# Changes to a nanobody against a Rhodospirillales cupin protein

The target was an (S)-ureidoglycine aminohydrolase cupin domain-containing protein from Rhodospirillales, or possibly one domain of it.

Target sequence: MIKRLVNAGGLPSADLEDWGKVAVPIGEPVAQLRGTSPTEKGKEPDFGIWECSPGKWQRQIKNAEFAHFVAGRCTFHAENGQVIDISAGDALYFPANSMGVWEIHETVRKTYILLP

Starting nanobody (VHH): EVQLVESGGRLVRTGGSLRLSCAASGFTFSDASFGWFRQAPGKEREVVAAILWGGSITWHADSVKGRFTISRDNAKNTVYLQMNSLKPEDTAVYYCAATDTDLEGPDSFEYWGQGTQVTVSS

Predicted structure:
Amino acid sequence: MIKRLVNAGGLPSADLEDWGKVAVPIGEPVAQLRGTSPTEKGKEPDFGIWECSPGKWQRQIKNAEFAHFVAGRCTFHAENGQVIDISAGDALYFPANSMGVWEIHETVRKTYILLP
Amino acid sequence: EVQLVESGGRLVRTGGSLRLSCAASGFTFSDASFGWFRQAPGKEREVVAAILWGGSITWHADSVKGRFTISRDNAKNTVYLQMNSLKPEDTAVYYCAATDTDLEGPDSFEYWGQGTQVTVSS
């Protein structure tokens, strides 16, 4: 079945589900996650809308990920030393087992898919 | 079955030291990332330290930085929290937690121990 992420950039944050605070925050503020995923677990790759409020936090990305950022500003400080500044309109490919620190400057929103 | 068993929690005086241990089984230890969490009475559970699977990366909360050190011993399948210069505000139940998948939000740590009580007296 073809599935849609309708108006990903324009949905109010209140319409996204509360996905809780980040697991390993660095200092304050503590980033908060919101999102929605129409994924049928076990049947298709995880995809959806992801939103993150300002803060620094540790991230481990087990599965490869393609993401298109539709709002906000952030910086990813990869373990290998790469530093990537991200703005609305950018799309990124994260190889499997990417690790680093998110630095969220302005609330970011992305559409994403995790690749098997 | 994945199991995490904490040990080492006890009553100690302010300024004292304590080492917590977390024995892990049921997964490939070297593929897992670990965290130490604590929950004081009436407070939310908070992460105090983490150690990632893919390298020597460790993280410590500002409130414990310089006093607590997370480490791992892959030969013993054990994660440690060395706690020095203990303060009464460190009094809490300490939990070991693990993930062998993504590390992101609060559901990322999917395996949890039962907790060990640390009490720091004035």
């Amino acid at each position: 079945m073809i599935k849609r992420l309708v108006n990903a950039g324009g949905l109010p944050s209140a319409d996204l589900e509360d996905w809780g605070k980040v697991a390993v925050p660095i200092g304050e503020p503590v980033a908060q996650l919101r999102g929605t995923s129409p994924t049928e677990k076990g049947k298709e790759p995880d995809f959806g809308i992801w939103e993150c409020s300002p803060g620094k936090w540790q991230r481990q990305i087990k599965n490869a990920e393609f993401a298109h950022f539709v709002a906000g500003r952030c910086t990813f400080h990869a373990e290998n030393g790469q530093v990537i500044d991200i703005s609305a309109g950018d799309a990124l490919y994260f190889p499997a087992n990417s690790m680093g620190v998110w630095e969220i400057h302005e609330t970011v929103r992305k559409t994403y898919i995790l690749l098997p | 079955e994945v199991q995490l068993v904490e040990s080492g929690g006890r009553l100690v005086r302010t300024g004292g030291s304590l080492r917590l241990s977390c024995a892990a089984s049921g997964f490939t230890f070297s593929d897992a990332s670990f965290g130490w969490f604590r929950q004081a009475p009436g407070k939310e559970r908070e992460v105090v330290a983490a150690i990632l699977w893919g390298g020597s990366i460790t993280w410590h909360a500002d409130s414990v930085k310089g006093r607590f050190t997370i480490s791992r011993d892959n030969a013993k399948n054990t994660v440690y929290l060395q706690m020095n210069s203990l303060k009464p505000e460190d009094t809490a139940v300490y939990y070991c937690a693990a993930t062998d998948t993504d590390l992101e939000g609060p559901d990322s740590f999917e395996y949890w121990g039962q907790g060990t009580q640390v009490t720091v007296s004035s």

The site lay mostly on strands and adjoining loops, including target W19 to P25, W50, W57 to K62, N97 and M99. The binder's CDR3 paired its backbone with target A23 and Q60 and offered acidic side chains to target R59, while CDR2 covered target V24, P25 and M99. Numbering is sequential along each chain and follows no antibody scheme.

All structures and effects on binding were computed rather than measured, and may be mistaken. Each candidate was made from, and compared with, the best design so far, called the incumbent.

## 1. S33A

S33A, in CDR1, left predicted binding about the same. The serine's hydrogen bond to target Q60 was lost, while new ones linked the binder's W53 backbone to that glutamine and binder S56 to target E79. These may have compensated for the missing hydroxyl. The starting design remained the incumbent.

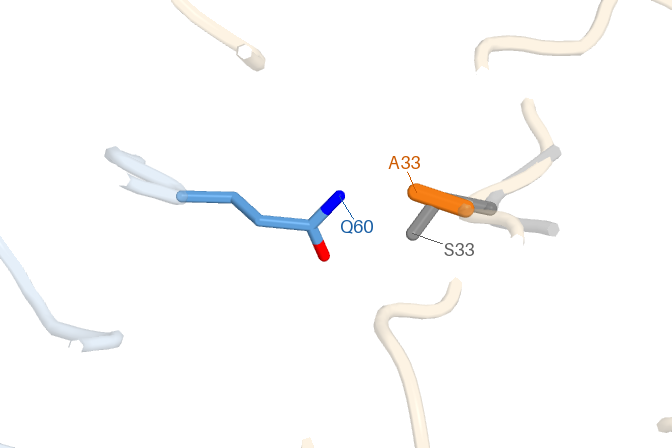
S33A beside target Q60, with the old side chain gray, the new one orange and the target blue. Dashes in these pictures mark polar contacts in a single prediction; a bond that most other predictions lack is treated as absent in the text.

## 2. E104W

The calculation disfavored E104W, in CDR3. The glutamate had formed a salt bridge with target R59, hydrogen-bonded to target W50 and the A23 backbone, and rested against target L33 and W57. The candidate could not be placed reliably, plausibly because a bulky, neutral indole could not replace the carboxylate.

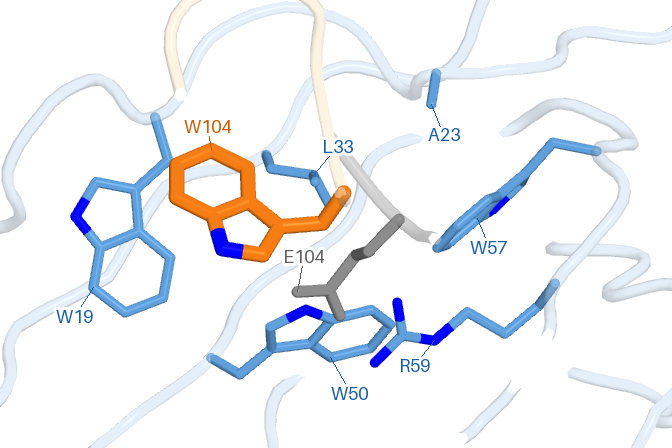
E104W among target L33, W50, W57 and R59.

## 3. S33N

S33N made the nanobody less likely to bind, by the model. Its pose was uncertain, leaving the fate of the hydrogen bond to target Q60 unknown. Since alanine had been tolerated, asparagine's larger size was a likelier cause than loss of the hydroxyl.

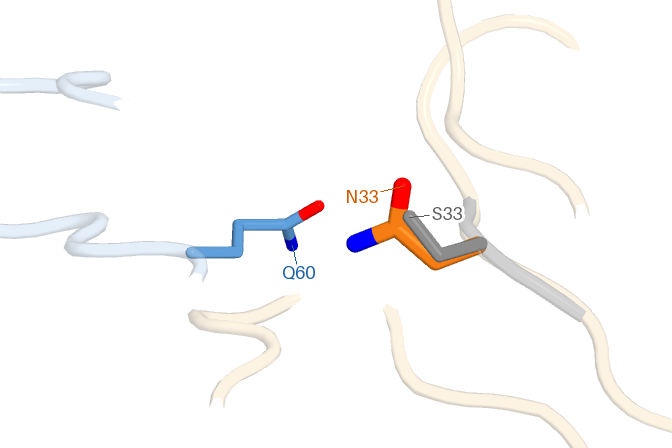
S33N laid onto the earlier design's pose, near target Q60.

## 4. L103F and G105E

Together, the CDR3 changes L103F and G105E were computed to be unfavorable. The leucine had nestled against target A23, V24 and Q60, and the glycine had skimmed target K21 to A23 and L33. No dependable pose emerged. Either larger side chain might have crowded the loop.

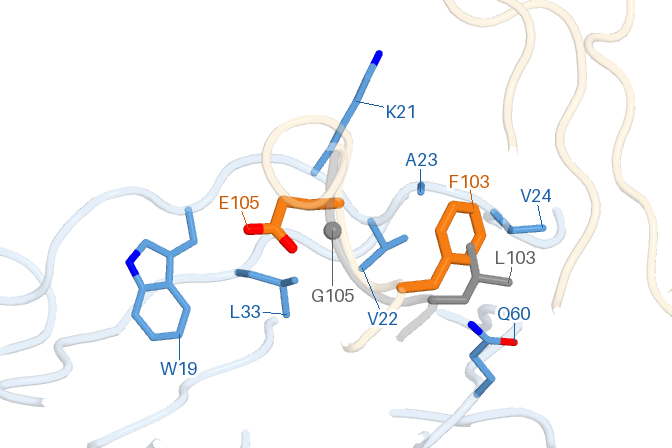
L103F and G105E with target K21, A23, V24, L33 and Q60.

## 5. D102T and L103D

The CDR3 pair D102T and L103D was disfavored by the calculation, and its placement was doubtful. It removed both the carboxylate that had paired with target R59 and the hydrocarbon that had covered target V24. Burying a charge in the leucine's place could have been costly, but neither change was isolated.

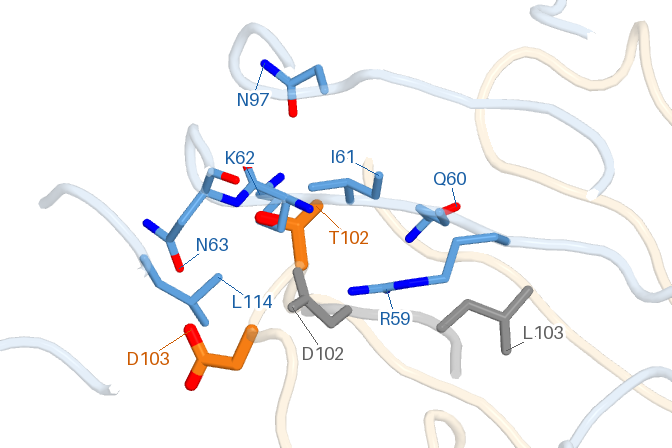
D102T and L103D laid onto the earlier design's pose, along target R59 to N63.

## 6. D100P

With D100P in CDR3, the nanobody was about as likely to bind, by the model. Aspartate and proline each only grazed target K62, suggesting that this charge contributed little. The change was not kept.

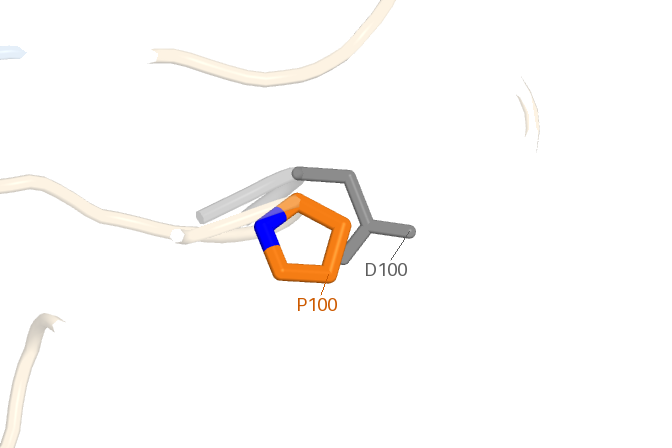
D100P, with no target residue close enough to draw.

## 7. L103F

On its own, L103F was strongly disfavored by the calculation. Besides its side-chain contacts, the leucine had hydrogen-bonded through its backbone to target R59 and Q60. The candidate had no trustworthy pose. A rigid aromatic ring may not have fitted where the chains approached so closely.

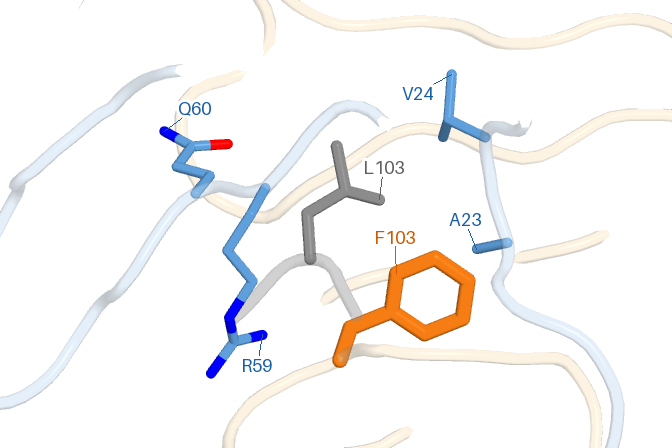
L103F next to target A23, V24, R59 and Q60.

## 8. W59V

W59V, in CDR2, was computed to be highly favorable. Tryptophan had lain against target V24 and P25 and hydrogen-bonded to the P25 backbone. Valine kept the contact with target V24, gave up P25 and met Q58. A compact side chain probably let CDR2 settle more comfortably, outweighing the lost hydrogen bond. This candidate became the incumbent.

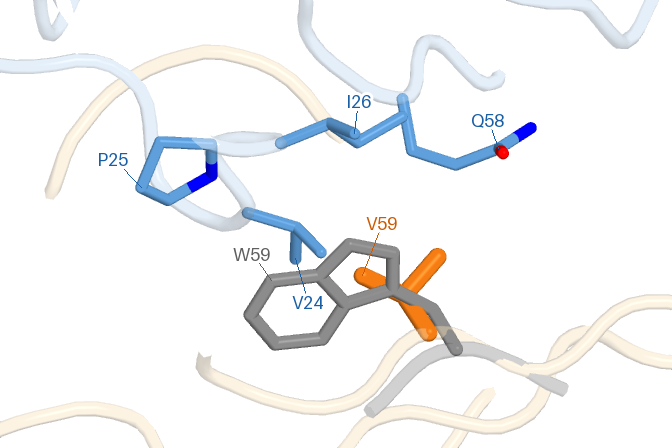
W59V with target V24, P25, I26 and Q58.

## 9. G105S

By the model, G105S in CDR3 made binding far less likely. Serine kept the glycine's faint contacts and also brushed target W19, while neighboring binder P106 lost contact with target G20. These small differences hardly explained the penalty. The loop may have needed a backbone conformation that only glycine adopts easily.

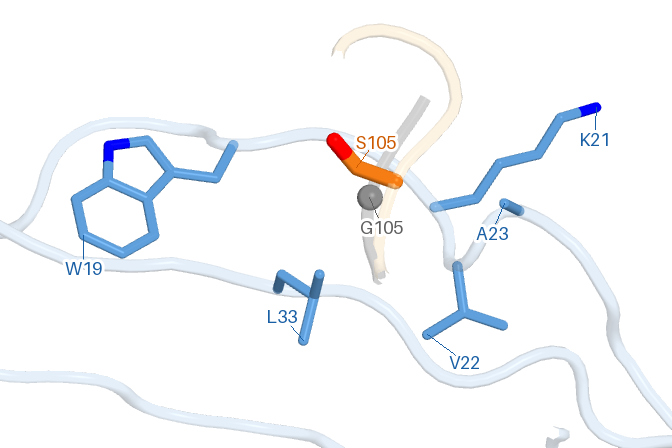
G105S near target W19, K21, V22, A23 and L33.

## 10. P106E

The calculation neither favored nor disfavored P106E, in CDR3. Proline had leaned on target W19 and G20, whereas glutamate lay against target K21 and hydrogen-bonded to it backbone to backbone. The exchange appeared roughly even, and proline stayed.

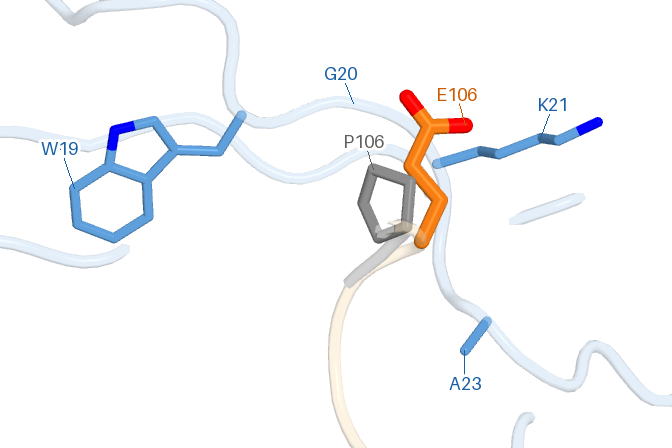
P106E alongside target W19, G20, K21 and A23.

## 11. L103T

L103T was computed to be very unfavorable. The incumbent's leucine had sat against target V24 and Q60, and no reliable pose was found with threonine. This shorter, more polar side chain probably covered that surface poorly. Together with the phenylalanine result, it suggested narrow limits on size and shape.

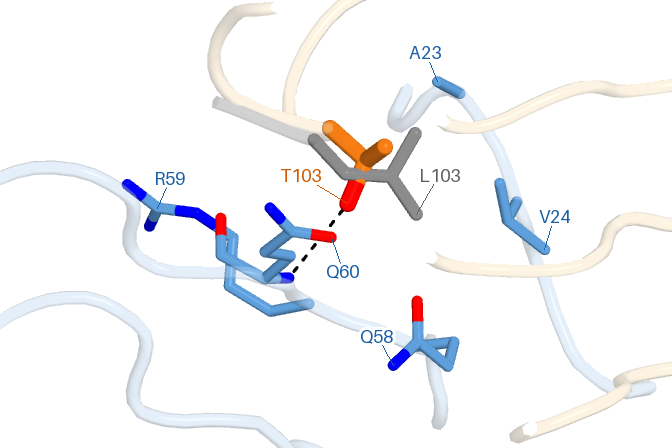
L103T with target A23, V24 and Q58 to Q60.

## 12. D102N

D102N was computed to be about neutral. In this incumbent the aspartate hydrogen-bonded to the target K62 backbone but lacked its earlier salt bridge. Asparagine kept that bond, added one to target N63 and contacted target I61, while binder L103 lost its backbone bond to target R59. Gains and losses may have cancelled, and the incumbent stood.

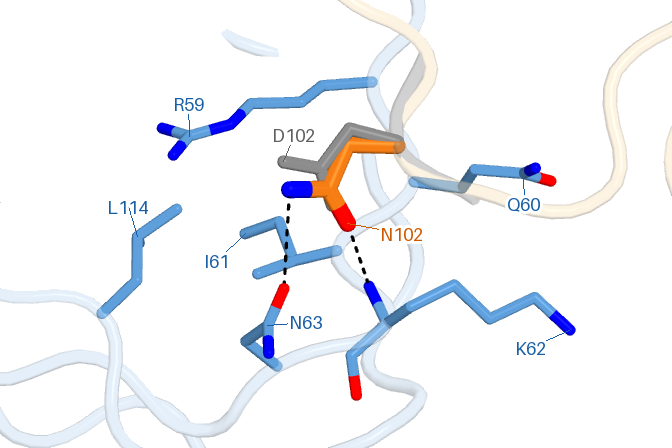
D102N beside target R59 to N63 and L114.

## 13. D107N

The calculation favored D107N, in CDR3. Neither residue made a lasting contact with the target, so the contacts did not explain the gain. Removing a charge from a very acidic loop might have eased repulsion within it. The change joined W59V in the incumbent.

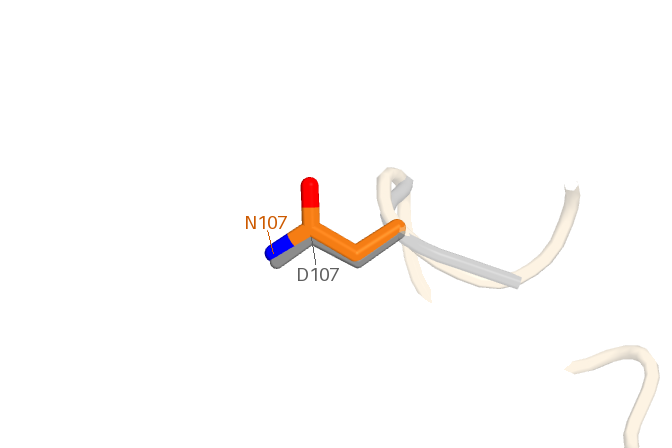
D107N, with no target residue within drawing distance.

## 14. S56D and L103I

S56D in CDR2 and L103I in CDR3 together made the nanobody more likely to bind, by the model. The serine had only just reached target E79, and the aspartate had no persistent partner. Isoleucine preserved the leucine's packing with target V24 and Q60 and its backbone hydrogen bonds, while binder D102 regained its salt bridge with target R59.

Similar hydrophobic bulk with different branching may have seated the loop better, but neither change could be credited alone. Both were carried forward.

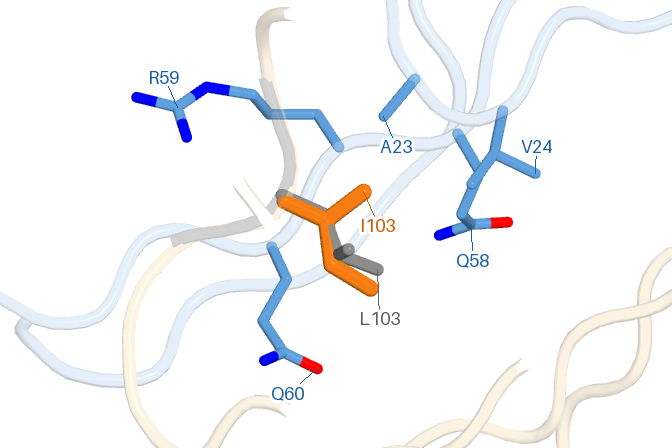
L103I against target A23, V24 and Q58 to Q60.

## 15. G105W

G105W was heavily disfavored by the calculation. Tryptophan reached target W19, W50 and Y112, and the binder gained contacts elsewhere with target G27 and I61. However, target R59 lost its salt bridge with binder D102, its hydrogen bond to the binder's I103 backbone and its packing with binder E104. The added surface apparently came at the cost of the loop's fit. As with serine, giving up glycine may itself have been the problem.

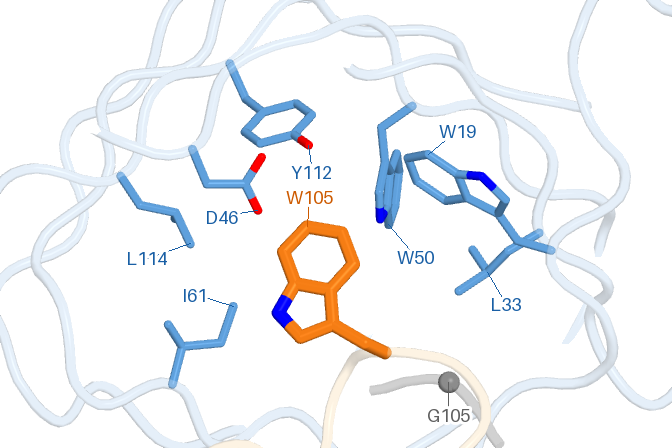
G105W among target W19, L33, W50, I61 and Y112.

## 16. W53Y and V59W

The CDR2 changes W53Y and V59W were computed to be strongly unfavorable. Binder W53 had spanned target Q60, K62, N97 and M99, and binder V59 had touched target V24, I26 and Q58. The candidate's pose was unreliable. Restoring tryptophan at binder position 59 reversed an earlier large gain and probably contributed, while the tyrosine's effect remained unknown. Neither change was kept.

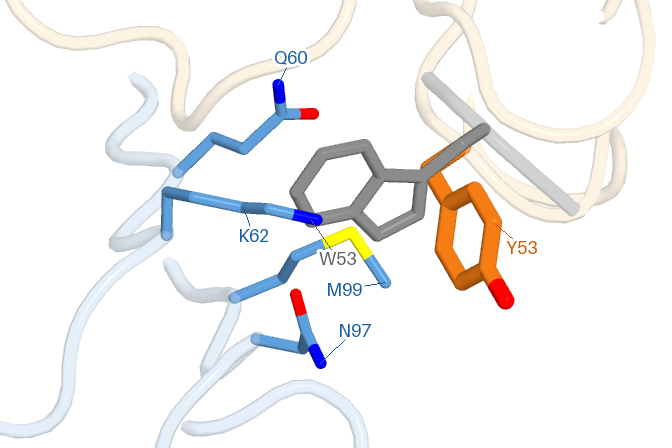
W53Y laid onto the earlier design's pose, with target Q60, K62, N97 and M99.

## The final design and what the predictions favor

Candidate 14 was the best overall, carrying S56D, W59V, L103I and D107N. The calculation strongly favored it over the start, and its interface was predicted with confidence.

Final sequence: EVQLVESGGRLVRTGGSLRLSCAASGFTFSDASFGWFRQAPGKEREVVAAILWGGDITVHADSVKGRFTISRDNAKNTVYLQMNSLKPEDTAVYYCAATDTDIEGPNSFEYWGQGTQVTVSS

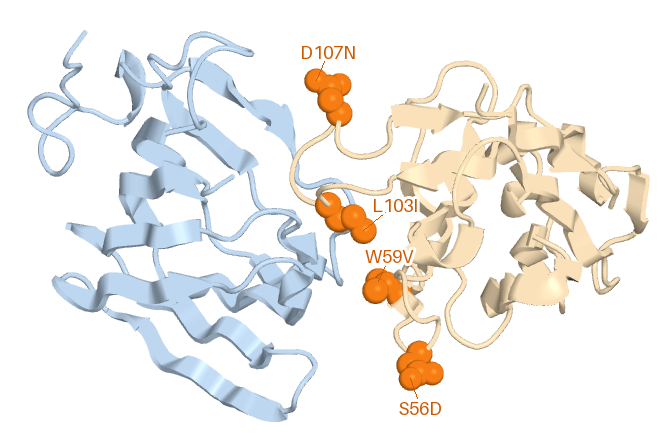
The whole final complex, with the target pale blue, the binder pale orange and side chains that differ from the start as orange spheres.

The predictions favored a CDR3 that hydrogen-bonded through its backbone to target A23, R59 and Q60. Within it, they preferred leucine or isoleucine at 103 against target V24, glutamate at 104 facing target R59 and W50, and glycine at 105. Binder position 102 accepted aspartate or asparagine, each bonding to the target K62 backbone. Binder position 106 accepted proline or glutamate, and 107 did better with asparagine than aspartate.

In CDR2, the model favored a compact valine at 59, over target V24, I26 and Q58. Binder L52, W53 and I57 supplied hydrophobic cover around target M99, binder A50 and F109 met target V24, and framework E44 formed a salt bridge with target K21, though none was tested alone. In CDR1, position 33 suited a small serine or alanine.

The binder changes to avoid, by these predictions, were asparagine at 33, tryptophan at 59 or 104, an aromatic or small polar residue at 103, and replacing G105, even when the replacement added contacts.